# Designing a nanobody against 3-deoxy-7-phosphoheptulonate synthase

The starting design is a nanobody (VHH) modelled against 3-deoxy-7-phosphoheptulonate synthase, an enzyme of aromatic amino acid biosynthesis.

Target sequence: MKEQSRMEKMMIAGPCSIESYGQAMETAKYLKSLGVKNFRGGAFKPRTSPDSFQGLGREALEIMKAVKKETGLITSTEVMDGKDIAAVYDAVDILQIGSRNMHNYTLLQTVGAQDKPIILKRGMSATMEEWIKASEYIRRAGNDNIIMCERGIRTFDTYTRNTMDIAAIPIIKNETGLPVIADPSHGTGRKELILPMSKAALAAGADGIMVEVHPQPERALSDGEQSLSFEEFRYFYREIKSRD

Starting nanobody: QVQLVESGGGLVQAGGSLRLACIASGRNFSKYSMAWFRQAPGKEREFVAAIAFNGLFLYYGESVKGRFTISRDNAKNTVYLQMNRLKPEDTAVYFCAAVRLKYGGLVRPENFDFWGQGTQVTVSS

Numbering runs sequentially along each chain, without an antibody numbering scheme. The nanobody's CDR2 lies across the target's N-terminal stretch and neighboring strands and loops, around M7, M10, I74 and N145. CDR1 contributes a salt bridge from K31 to target D144, and CDR3 reaches target D144, L178 and P179.

All structures and effects on binding come from computer modelling, and none has been measured. Each trial is compared with the current lead, initially the starting design.

## 1. L101Y

In CDR3, L101 rests against target D144. What happens if it becomes tyrosine?

The mutation is predicted to be deleterious, and the starting design remains the lead. The variant cannot be placed reliably on the target, so its contacts are unknown. The longer, rigid ring may fit poorly beside the D144 loop.

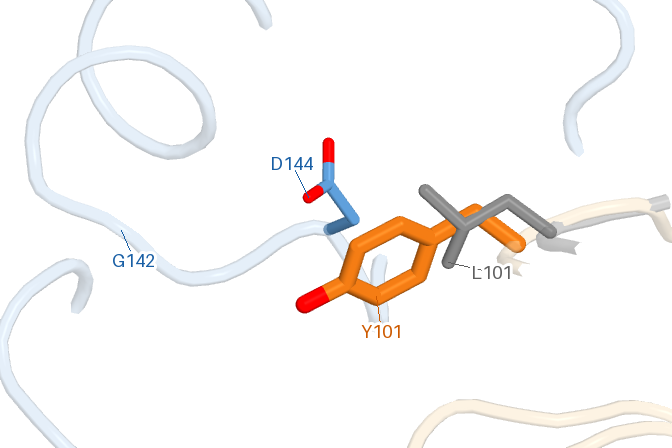
L101Y near target G142 and D144, with the old side chain in gray, the new one in orange and target residues in blue. In every panel, a dashed line is a polar contact in that particular model; the discussion ignores those that don't recur across predictions.

## 2. F57M and L58H

In CDR2, F57 sits against target M7, M10, P179 and D207, while L58 makes a backbone-to-backbone hydrogen bond with target E8. How do methionine and histidine fare in their places?

Together they are predicted to be deleterious and are dropped. No dependable binding arrangement emerges. Flexible methionine may fill the site less well than a flat ring, but the histidine could also be responsible.

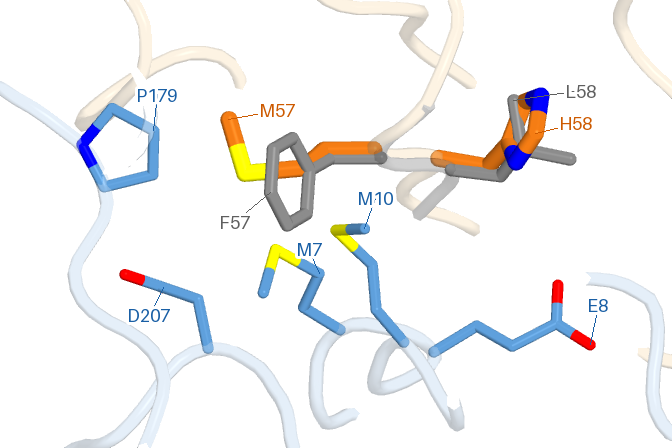
F57M and L58H with target M7, E8, M10, P179 and D207.

## 3. F53R and L101Q

The nanobody's F53 touches target N145, and L101 touches the adjacent D144. What follows when both become polar, as arginine and glutamine?

This pair is predicted to be strongly deleterious, leaving the lead unchanged. The modelled placement is too uncertain to interpret. Although arginine might seem suited to a nearby aspartate, this loop may prefer nonpolar cover; the two effects cannot be separated.

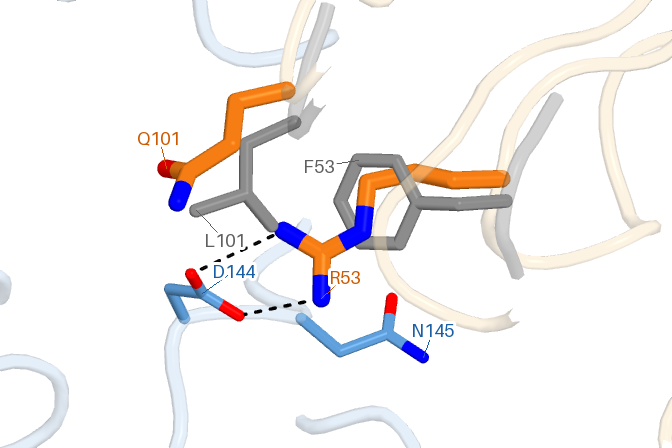
F53R and L101Q beside target D144 and N145.

## 4. Y59W and G105D

Y59 in CDR2 leans on target M7, whereas G105 in CDR3 has no lasting contact. What do a larger ring and an added negative charge do?

The combination is predicted to be beneficial and becomes the current lead. W59 still meets M7, D105 makes no consistent contact, and the nanobody's Y103 now reaches M7 too. Better enclosure of the methionine might help, as might a stiffer CDR3 without glycine, but neither mutation can take the credit alone.

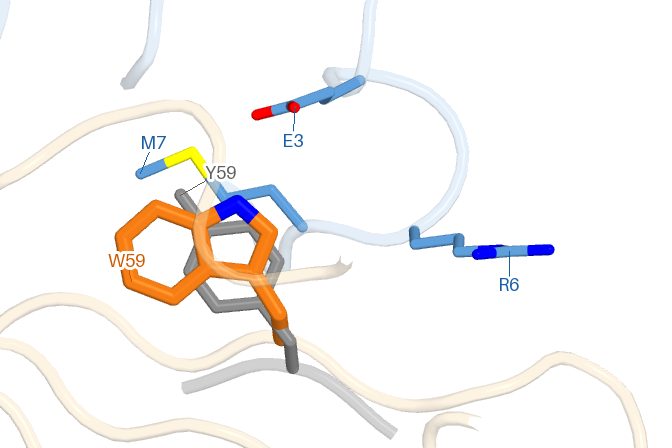
Y59W with target E3, R6 and M7.

## 5. N54F and V107F

N54 in CDR2 touches and hydrogen-bonds to target N145, while V107 in CDR3 has no regular partner. What is the effect of phenylalanine at both?

The double mutation is predicted to be strongly deleterious and is discarded. The complex has no trustworthy geometry. Phenylalanine cannot make the asparagine's side-chain hydrogen bonds, and either ring could cause crowding.

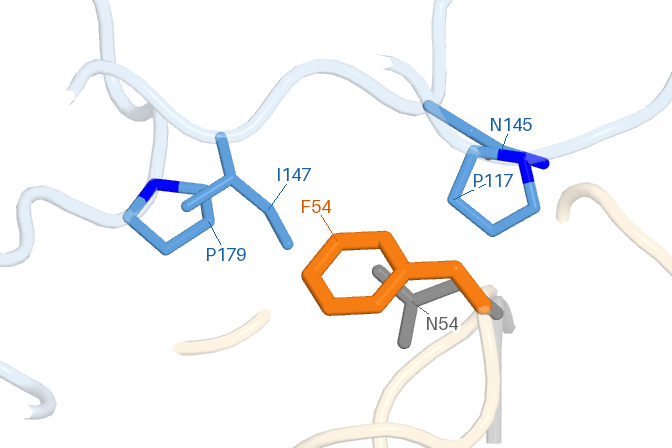
N54F with target P117, N145, I147 and P179.

## 6. N54Q and Y103I

The nanobody's N54 still bonds to target N145. Its Y103 lies against target M7, L178, P179 and D207, and hydrogen-bonds to D207. How does the design respond to a longer amide and a branched aliphatic side chain?

These mutations are predicted to be deleterious, so the lead stays. The nanobody shifts: Q54 hydrogen-bonds to target K68 and D93 and touches I74, while I103 meets target N145 and I147, with a backbone hydrogen bond to N145. Its K31 trades target D144 for D115 and Y89. The new contacts apparently do not compensate for the old arrangement, though either mutation could drive the shift.

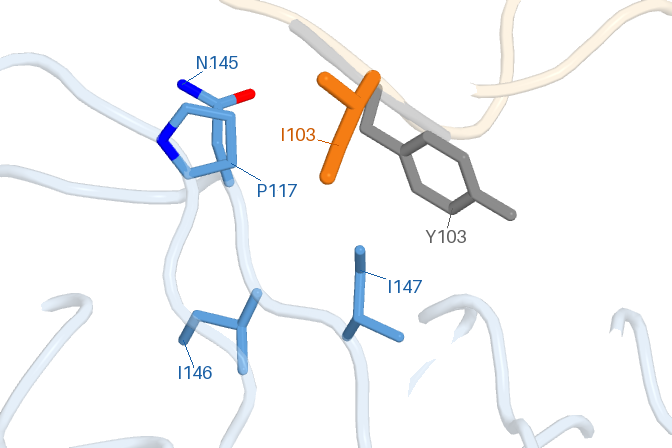
Y103I near target P117, N145 and I147, with the old binder laid onto the new pose.

## 7. D105H and L106R

Neither D105 nor L106 in CDR3 touches the target consistently. What comes of changing them to histidine and arginine?

The change is predicted to be strongly deleterious and is not kept. The variant finds no convincing placement, and direct contacts offer no explanation. An altered loop shape is one possibility, as is added positive charge near target K173.

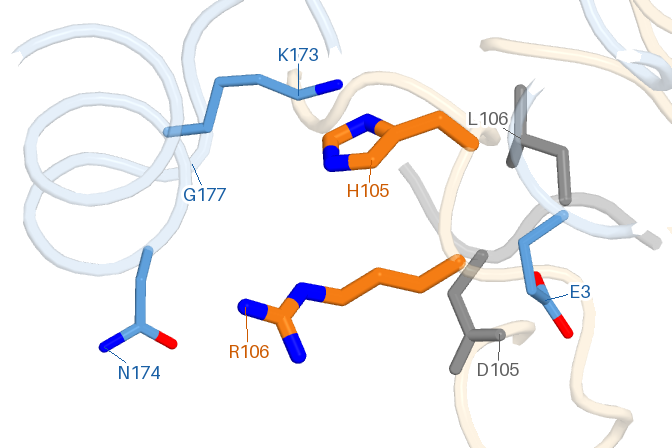
D105H and L106R with target E3, K173, N174 and G177.

## 8. F53Y and W59Y

In CDR2, F53 lies against target N145 and W59 against target M7. How does tyrosine do at both, adding a hydroxyl at 53 and restoring the original residue at 59?

The pair is predicted to be beneficial and becomes the current lead, with D105 retained. Y53 keeps the N145 contact, Y59 touches target R6 as well as M7, and K31 gains a hydrogen bond to the backbone of target G142. Meanwhile, the nanobody's N54 loses N145 and F57 loses a contact with target I147. A ring with a polar tip may suit the polar loop, although the two mutations remain entangled.

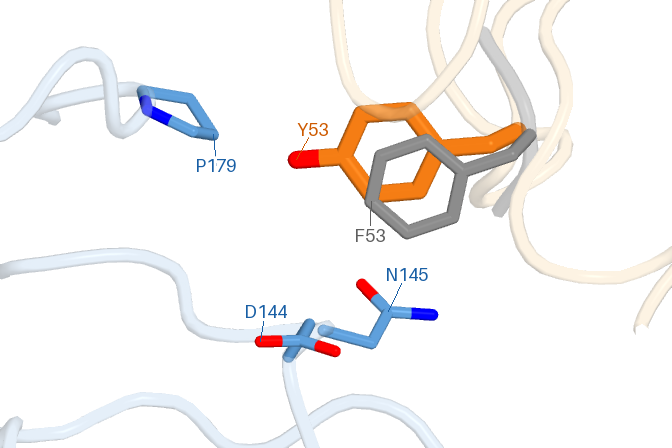
F53Y beside target D144, N145 and P179.

## 9. L56Y and F57Y

The nanobody's L56 nestles among target M10, I74, I94 and P117, next to F57 on M7, M10, P179 and D207. What if these two also become tyrosines?

The result is predicted to be strongly deleterious, and the lead is unchanged. No reliable complex is obtained. This largely hydrophobic patch may lack room for extra bulk or penalize a buried hydroxyl, at either position or both.

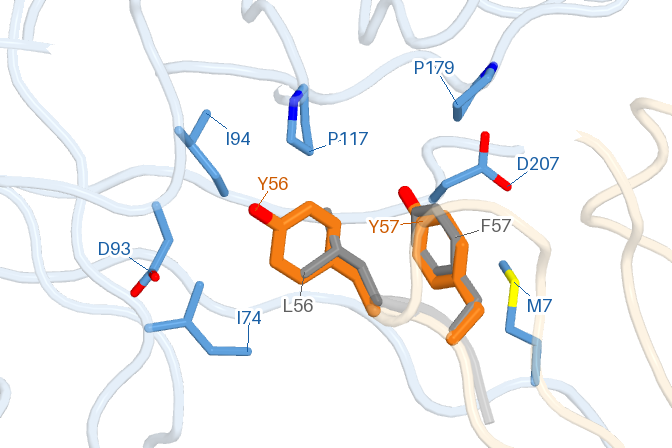
L56Y and F57Y near target M7, I74, I94, P117, P179 and D207, with the variant laid onto the earlier design's pose.

## 10. G104R

G104 in CDR3 has no persistent contact with the target. What does a long, positive arginine do here?

This mutation is predicted to be neutral and is not carried forward. R104 lies against K173 on a target helix, bringing like charges together. The added contact and the repulsion may roughly cancel.

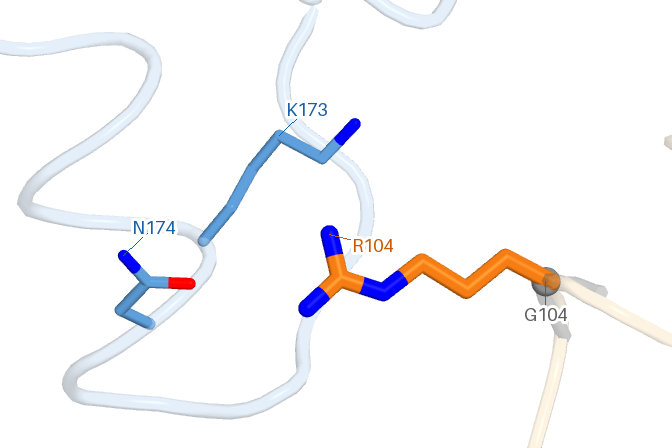
G104R with target K173 and N174.

## 11. Y103L

The nanobody's Y103 spans target M7, L178, P179 and D207 and hydrogen-bonds to D207. How does leucine alone compare?

Leucine is predicted to be deleterious, so tyrosine stays. The nanobody shifts, leaving L103 against target N145 and P179. Its N54 regains N145, but K31 loses both target D144 and G142. As isoleucine also accompanies a shift, the tyrosine's ring and hydroxyl probably help hold the nanobody in position.

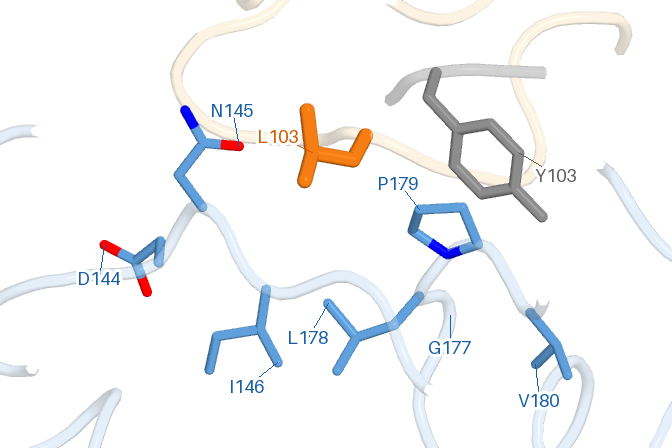
Y103L with target D144, N145, L178 and P179.

## 12. F57L

F57 in CDR2 contacts target M7, M10, P179 and D207. What happens with leucine, which is also hydrophobic but smaller?

On its own, F57L is predicted to be strongly deleterious and is rejected. L57 touches only M10. Hydrophobicity seems insufficient without the ring's breadth, and a close fit to phenylalanine would also agree with the earlier methionine and tyrosine variants.

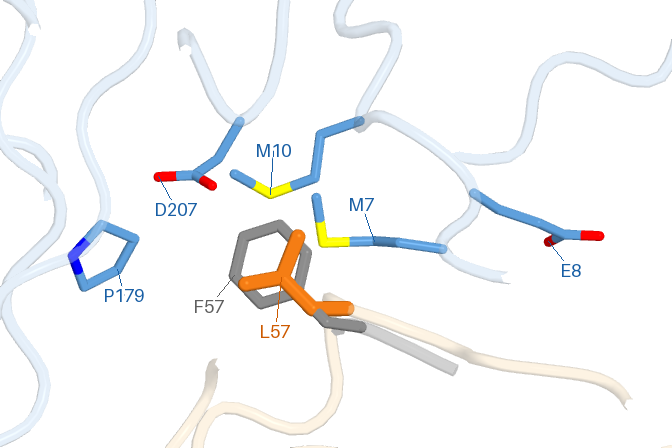
F57L with target M7, M10, P179 and D207.

## 13. L58F

L58 in CDR2 binds target E8 through a backbone-to-backbone hydrogen bond. What does phenylalanine change here?

The mutation is predicted to be beneficial and gives a new current lead. F58 keeps the same bond, and framework residue Y60 regains a contact with E8. The ring has no evident target contact of its own, so it may act indirectly by steadying this stretch of the nanobody.

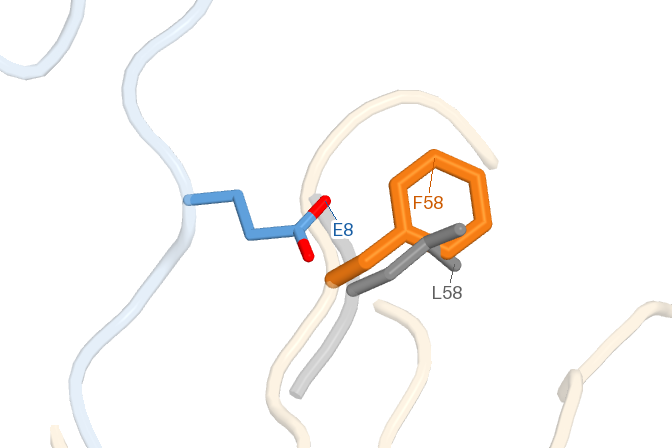
L58F beside target E8.

## 14. F57L and V107S

In the current lead, F57 retains its usual partners and V107 touches target S5. How does leucine at 57 fare alongside a small, polar serine at 107?

Together they are predicted to be deleterious, and the lead stands. L57 reaches target M10 and P179 but misses M7 and D207. S107 has no stable contact, and Y60 loses its backbone hydrogen bond to target S5. Losing the ring probably matters again, while the serine's share is unresolved.

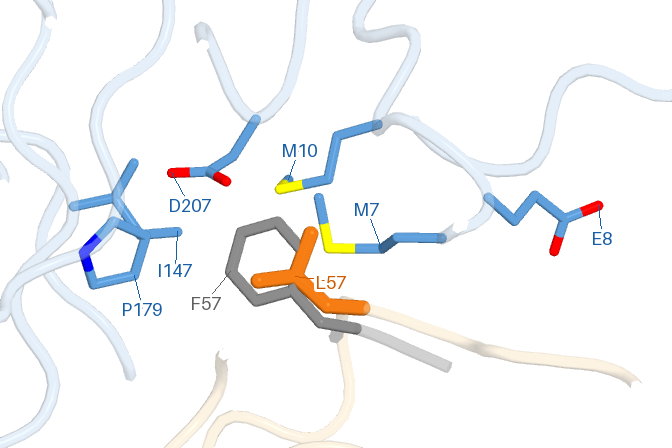
F57L with target M7, M10, P179 and D207.

## What this target wants from a binder

The best design is the one from trial 13, carrying F53Y, L58F and G105D. It is predicted to bind far better than the start, with moderate confidence in the modelled interface.

Final nanobody: QVQLVESGGGLVQAGGSLRLACIASGRNFSKYSMAWFRQAPGKEREFVAAIAYNGLFFYYGESVKGRFTISRDNAKNTVYLQMNRLKPEDTAVYFCAAVRLKYGDLVRPENFDFWGQGTQVTVSS

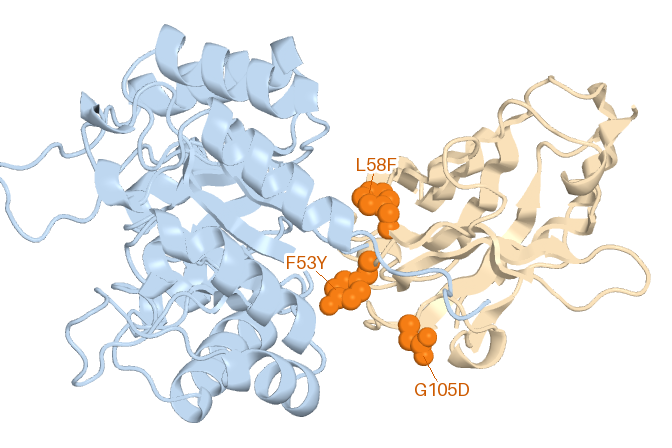
The whole final complex, with the target in pale blue, the binder in pale orange and side chains that differ from the start as orange spheres.

The predictions favor two aromatic anchors around target M7, P179 and D207: phenylalanine at binder position 57, and tyrosine at 103, which hydrogen-bonds to D207 and the L178 backbone. Single mutations support both, as they do phenylalanine at 58, whose backbone pairs with target E8.

With less direct evidence, they favor leucine at 56 for the hydrophobic patch around target I74 and I94. The target's G142 to N145 loop is met by positive K31, aromatic Y53 and aliphatic L101. The binder's F47, Y59, Y60 and V107 line the target's N-terminal stretch, while D105 is retained without a clear role.

The predictions argue against aliphatic replacements for either anchor and against tyrosine at 101. Paired mutations also caution against extra bulk at 54 and 56 or added positive charge around 105 and 106, and arginine at 104, facing target K173, brings no predicted gain.